# Mutations in a minibinder against a ubiquitin-like protein

The target was a ubiquitin-like protein from Gelria sp. Kuro-4.

Target sequence: MDKRSVNVKFLGEFRDLAGTEQMMVVLESRHTLRDLIHQLCKCVPMLQTLLLKPREEGLAPFSMILNGKEVYSLGDLSQIVPDGSEVTFFFWGVGG

Starting binder: PILERLLRFAESVVESEDLRRVLYRAHGAFSKAASKVLVDGDRSEESVEKALKLAKNLQQFVLEVADPSHREEIEKAFKEVKDALTQ

Predicted complex (target, then binder):
């Protein structure tokens, strides 16, 4: 049983693009933050425009919060997401 | 002073240090845009809309991470800021 359920919450512009405040995402065989982001973009393709957008000044205009702790860098996407985790994607900047 | 007051209030209801780092980044972006309107006097539609969007983003974050007992206080604090932006 490799499936994991992750509760994904959206804040800021991510909420508008996703059309919901939260959704459940199932990760089947690989369980990293990278895998979660890929699955989210499959489920809600519009999120790619903000999640994968190149950064100015090296600072992303959004934050990821895994179980109440900020994920400091998108480069650390190999971090494992435990089953039943809550991951919040917060776009605090402006798109565009 | 209104932007600083908002930050001090938000700090009082966001207790986690990890979450305060997120708060500072979000407030920083908001404050930069809001200062163009409130300090520099740039009340163009583009500048006001940008500041209001960032205030909305920040409010959603504070509401999400703060204890629900603060909801009314949070809504009031952000309403004051939004009113100032749209005078």
């Amino acid at each position: 049983m490799d499936k994991r359920s992750v509760n994904v919450k959206f804040l800021g512009e991510f909420r508008d693009l996703a059309g919901t405040e939260q959704m459940m995402v199932v990760l089947e065989s690989r369980h990293t933050l990278r895998d979660l982001i890929h699955q989210l973009c499959k489920c809600v393709p519009m999120l790619q425009t903000l999640l994968l957008k190149p950064r100015e000044e090296g600072l992303a205009p959004f934050s990821m919060i895994l179980n109440g702790k900020e994920v400091y860098s998108l480069g650390d996407l190999s971090q494992i997401v435990p089953d039943g985790s809550e991951v919040t994607f917060f776009f605090w900047g402006v798109g565009g | 002073p209104i932007l600083e007051r908002l930050l001090r209030f938000a700090e009082s209801v966001v207790e986690s240090e990890d979450l305060r780092r997120v708060l500072y980044r979000a407030h920083g972006a908001f404050s930069k845009a809001a200062s163009k309107v409130l300090v520099d006097g740039d009340r163009s539609e583009e500048s006001v809309e940008k500041a209001l969007k960032l205030a909305k983003n920040l409010q959603q974050f504070v509401l999400e991470v703060a204890d629900p007992s603060h909801r009314e206080e949070i809504e009031k604090a952000f309403k004051e800021v939004k009113d100032a932006l749209t005078q």

All structures and mutational effects were computed, not measured experimentally.

## The surface around target F90 and the charged rim

The first variant combined V to L at position 22, L to F at 58 and F to Y at 61. It scored below the starting binder, which remained the reference. Binder L22 added a contact with target W92 and Y61 with target I65, but F58 made no lasting contact. Binder A26 lost target W92 and R21 its salt bridge to target E70, suggesting that the extra bulk displaced neighbours.

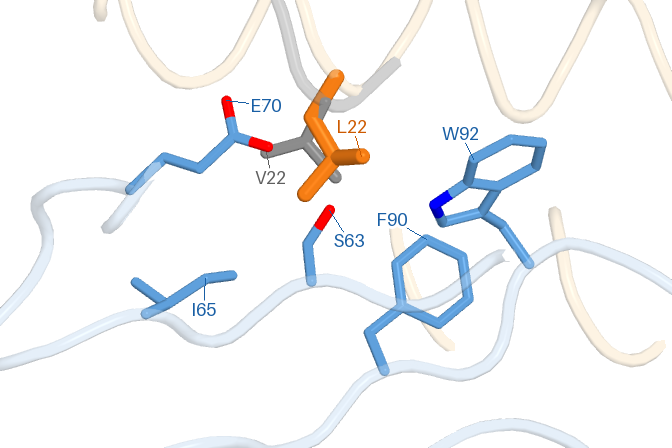
V to L at position 22 near target I65, F90 and W92, with the old side chain gray, the new one orange and target residues blue. In every panel, a dashed line is a polar contact in that particular model; the text counts only contacts that most of the models share.

Combining L to T at position 54, Q to E at 60 and E to K at 64 was predicted to be deleterious. Binder E60 formed a salt bridge with target R15, but T54 lost target G93. K64 paired with target E86 while facing target K9, its former salt-bridge partner, with a like charge.

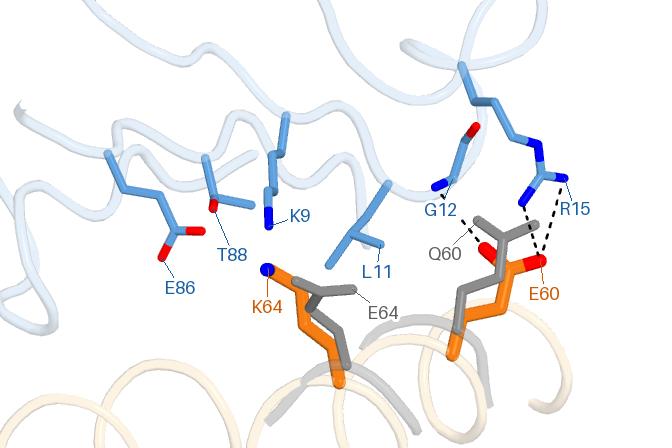
E to K at position 64 and Q to E at 60, near target K9, R15 and E86.

A variant with L to H at position 19 and K to R at 56 ranked higher and became the reference. On the binder's second helix, H19 rested against target I65 as leucine had. On the third, R56 formed a salt bridge with target D16, which lysine had only grazed, a plausible source of the gain.

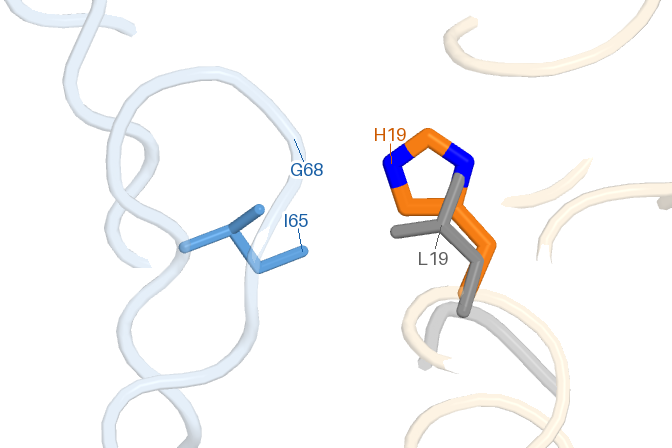
L to H at position 19, near target I65 and G68.

R to K at position 25 with Q to E at 60 was predicted to be neutral and was not retained. Binder K25 preserved the salt bridge to target E70 and the packing against target W92. E60 paired with target R15, but binder R56 now lay near that same positive charge and N57 lost a hydrogen bond to target G93, possibly cancelling the benefit.

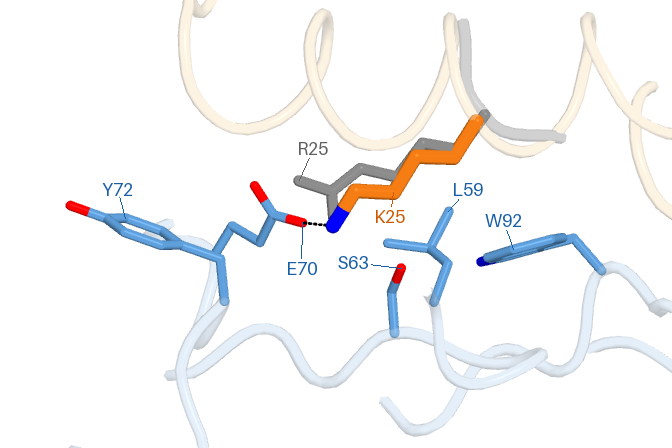
R to K at position 25, near target E70 and W92.

## The loops at target G12 and G93, and their neighbours

Q to E at position 60 with E to G at 72 ranked lower than the reference. The salt bridge to target R15 formed again, while binder F61 lost target L11. Binder position 72 lay away from the interface, but glycine may have destabilized the fourth helix.

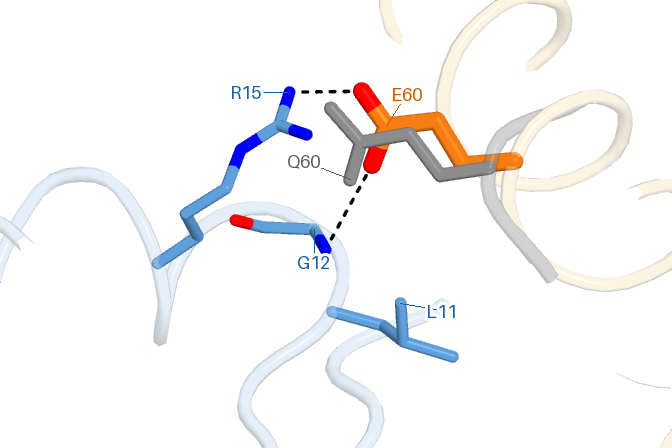
Q to E at position 60, near target G12 and R15.

The variant carrying N to Q at position 57, Q to W at 60 and F to L at 61 was predicted to bind much more weakly. Binder Q57 hydrogen-bonded to the backbone of target E13 instead of F91, and W60 gave up the backbone bond to target G12. The smaller L61 retained target F90 but no longer reached L11.

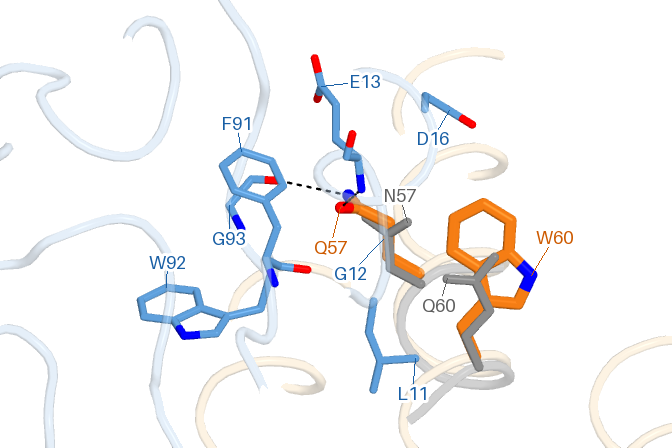
N to Q at position 57 and Q to W at 60, near target G12, E13 and F91.

Together, R to K at position 25, E to R at 49 and E to A at 80 were predicted to be beneficial, and all were carried forward. Binder K25 engaged target E70 and W92 just as arginine had, and the other positions made no persistent target contact. The contacts therefore did not explain the gain.

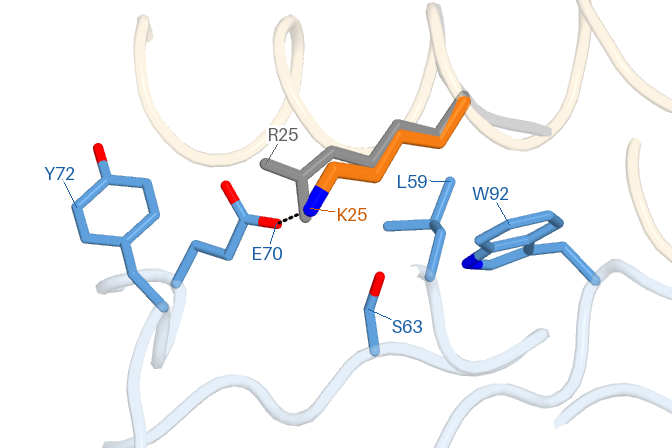
R to K at position 25, beside target E70 and W92.

Mutating R to Q at position 21, R to K at 56 and N to L at 57 gave a variant that scored far below the new reference. Binder Q21 and K56 lost the salt bridges to target E70 and D16, respectively. L57 lay against target G12 and W92, but its nonpolar side chain could not replace asparagine's hydrogen bond to the target F91 backbone.

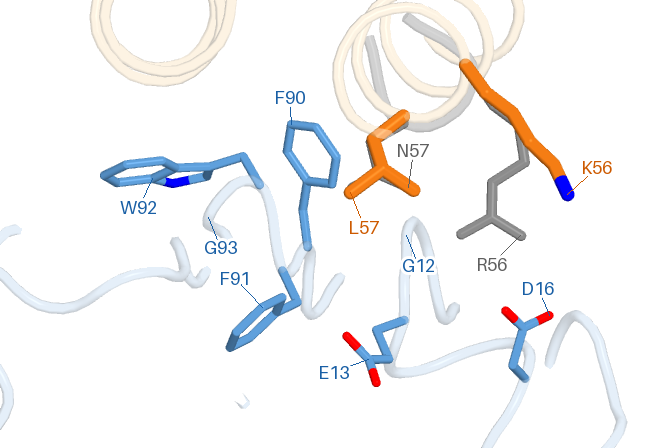
N to L at position 57 and R to K at 56, near target G12, D16 and F91.

V to L at position 22 with Q to G at 60 ranked much lower, and the complex could not be modelled reliably. Binder V22 had fitted among target S63, I65, E70 and F90, while Q60 had engaged target G12 and R15. Crowding by leucine or loosening of the helix by glycine could have been responsible.

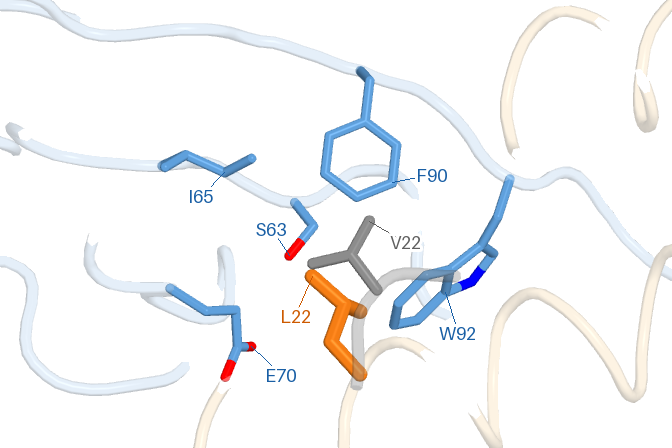
V to L at position 22, with target S63, I65, E70 and F90.

A to M at position 26 with N to L at 57 was predicted to be strongly deleterious, with no dependable binding geometry. Binder A26 had sat against target F90 and W92, perhaps leaving little room for methionine. Leucine again removed the polar side chain at 57.

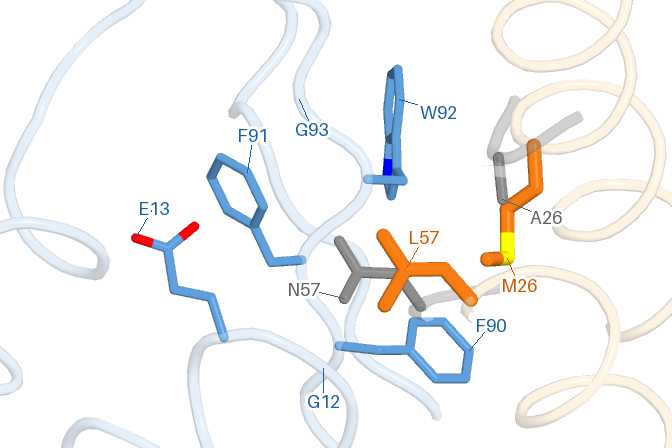
N to L at position 57 and A to M at 26, near target F90, F91 and W92.

## The polar patch from target K9 to D16, and target W92

The next variant carried A to L at position 29, K to I at 53, R to P at 56 and E to D at 64. It scored far below the reference. Binder L29 still touched target W92, but the other mutations removed salt bridges to target E13, D16 and K9, respectively. Proline probably also distorted the third helix, as binder Q60 and F61 lost contacts too.

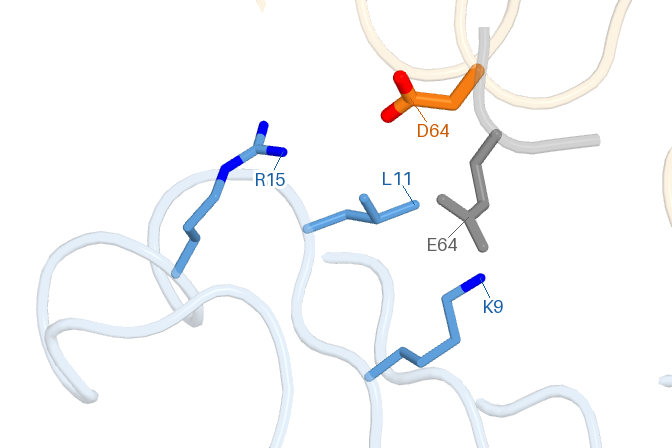
E to D at position 64, near target K9 and L11.

N to Y at position 57 with Q to E at 60 ranked about level with the reference, which was kept. Binder Y57 lay against target G12 and E13 and hydrogen-bonded to target D16 in place of the F91 backbone. E60 traded the backbone bond to target G12 for a salt bridge with R15. These exchanges appeared to balance.

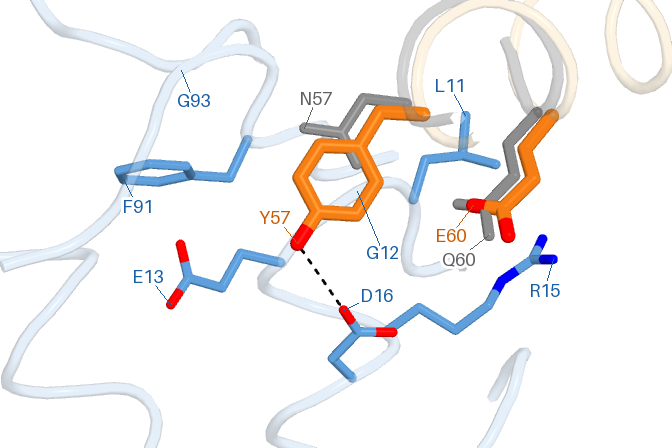
N to Y at position 57 and Q to E at 60, near target G12, E13, R15 and D16.

With K to V at position 25 and L to W at 58, the binder was predicted to bind far more weakly. Binder V25 still touched target W92 but had no charge to pair with target E70. W58, like leucine, only brushed target F90, so its bulk added no useful packing.

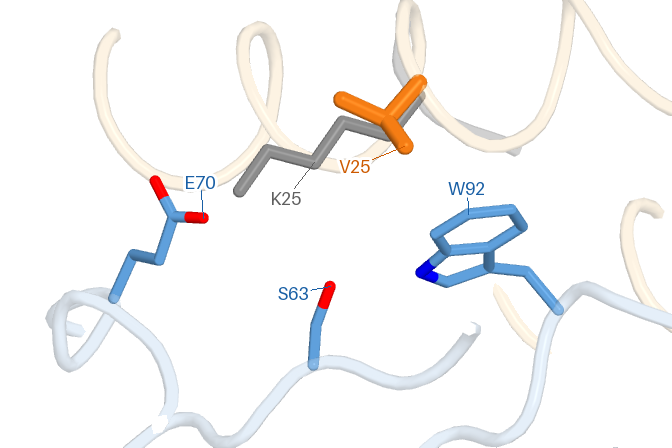
K to V at position 25, near target E70 and W92.

A variant with H to Q at position 19, K to Q at 53, L to Q at 58 and E to Q at 64 ranked lower. Binder Q19 left target I65, and Q58 had no stable target contact. Q53 and Q64 found target V94 and T88, respectively, but lost the salt bridges to target E13 and K9. Binder D18 and R21 also lost their polar links to target E70.

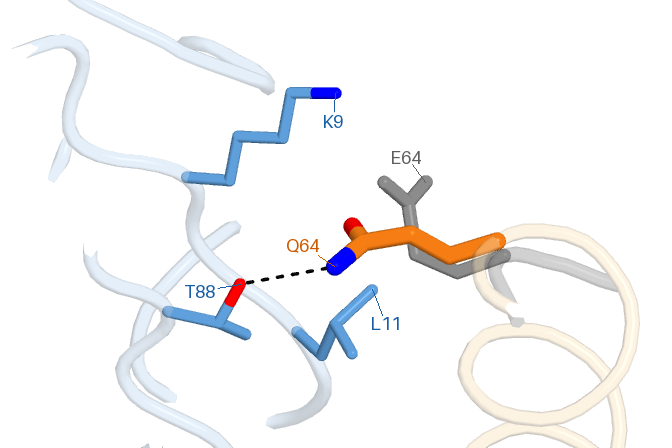
E to Q at position 64, near target K9, L11 and T88.

P to S at position 1, V to I at 14, N to Y at 57 and Q to E at 60 together scored above the reference and replaced it. Binder Y57 again hydrogen-bonded to target D16, E60 both paired with and lay against target R15, and D18 gained packing against target E70. Since the mutations at 57 and 60 had been neutral as a pair, the loop mutations S1 and I14 may have helped indirectly, although neither held a target contact.

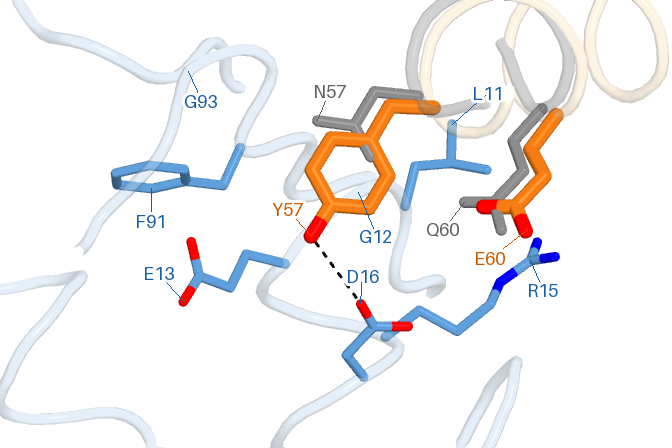
N to Y at position 57 and Q to E at 60, with target E13, R15 and D16.

## Contacts along the binder's second and third helices

Combining D to E at position 18, K to F at 25, R to N at 56 and Y to V at 57 ranked far lower, and the binder's placement was uncertain. The replaced residues had supplied the polar links to target D16 and some of those to target E70, but no single mutation could be blamed.

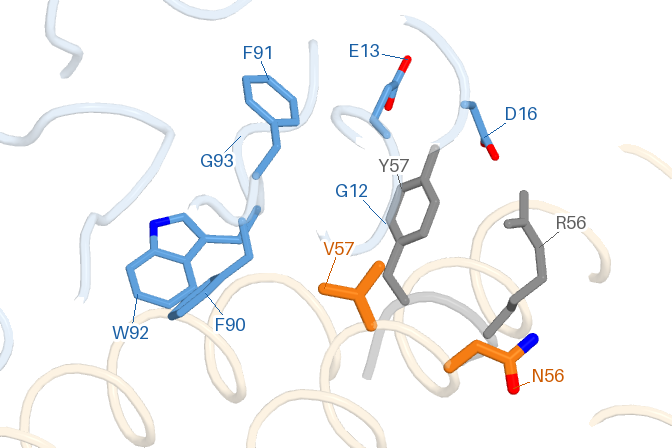
Y to V at position 57 and R to N at 56, near target G12, E13 and D16.

H to L at position 19, E to A at 46, R to K at 56 and E to Q at 60 were jointly predicted to be neutral and were not adopted. Binder L19 kept target I65, and A46 remained outside the interface. K56 reached target D16 this time, so that salt bridge did not require arginine. Q60 exchanged the charge pair with target R15 for a backbone bond to G12.

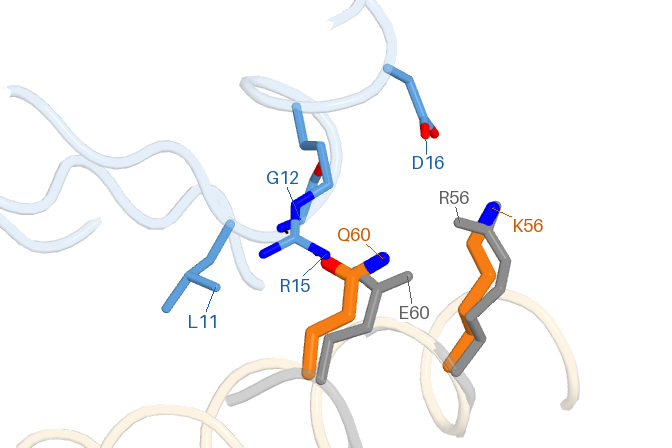
E to Q at position 60 and R to K at 56, near target G12, R15 and D16.

A to F at position 26 with Y to K at 57 scored far below the reference. Binder K57 left target D16 but paired with target E13 and bonded to the F91 and G93 backbone. F26 added target F91, yet binder R21 and V22 lost target E70, and A29 lost target W92. The large ring may have pushed the second helix away.

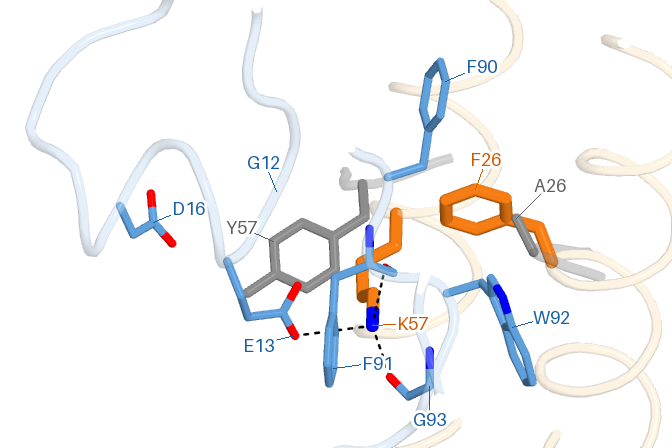
Y to K at position 57 and A to F at 26, near target E13, F90, F91 and W92.

V to I at position 22, L to I at 54 and F to I at 61 were together predicted to be strongly deleterious. The new isoleucines lost target S63, G93 and L11, respectively, and binder D18 detached from target K69 and E70. New backbone hydrogen bonds from binder H19 and E60 did not compensate, suggesting that side-chain shape mattered beyond hydrophobicity.

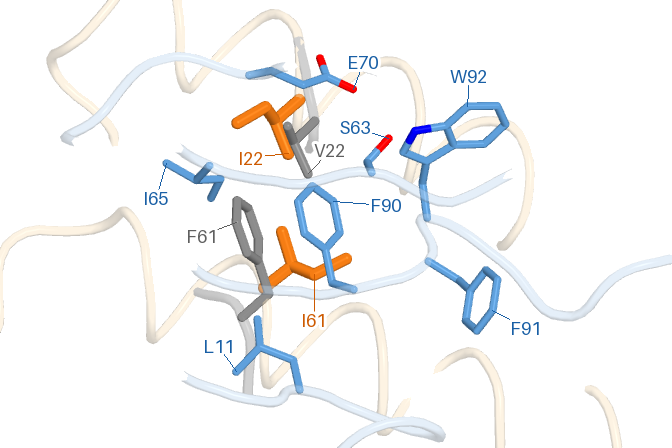
V to I at position 22 and F to I at 61, near target L11, S63 and F90.

## What the predictions favor

The best design retained S1, I14, H19, K25, R49, R56, Y57, E60 and A80. It ranked far above the starting binder, and its interface was modelled with confidence.

Final binder: SILERLLRFAESVIESEDHRRVLYKAHGAFSKAASKVLVDGDRSEESVRKALKLARYLQEFVLEVADPSHREEIEKAFKAVKDALTQ

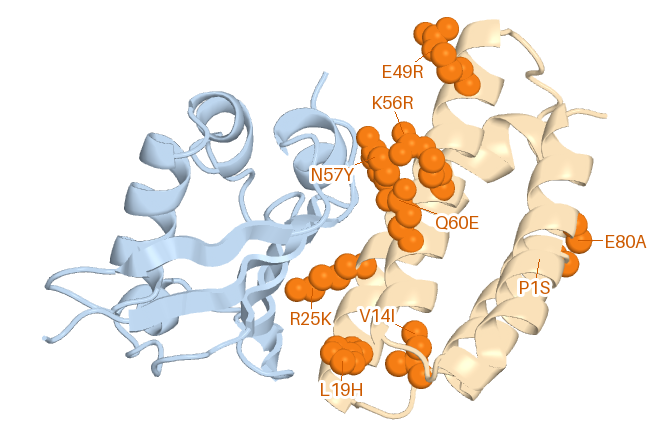
The final complex, with the target pale blue, the binder pale orange and side chains differing from the start as orange spheres.

Because mutations were always combined, preferences at individual positions were inferred. At the hydrophobic centre, the predictions favored compact side chains on the binder's second helix: V22 against target I65 and F90, and A26 and A29 against target W92. On the third helix they favored F61 spanning target L11 and F90, and L54 against target G93 and V94.

Around this centre, the predictions favored complementary charges: binder R21 and K or R at 25 for target E70, R or K at 56 for target D16, and E64 for target K9. Binder D18 added a hydrogen bond to the target E70 backbone. Position 57 accepted the uncharged hydrogen-bonding residues N and Y, position 60 accepted Q or E, and position 19 accepted L or H.

The changes to avoid were those found only in lower-ranking variants: larger side chains at binder positions 22, 26 and 58, replacement of F61, aliphatic residues at 57, loss of the salt bridges to target K9 or E70, and glycine or proline within helices.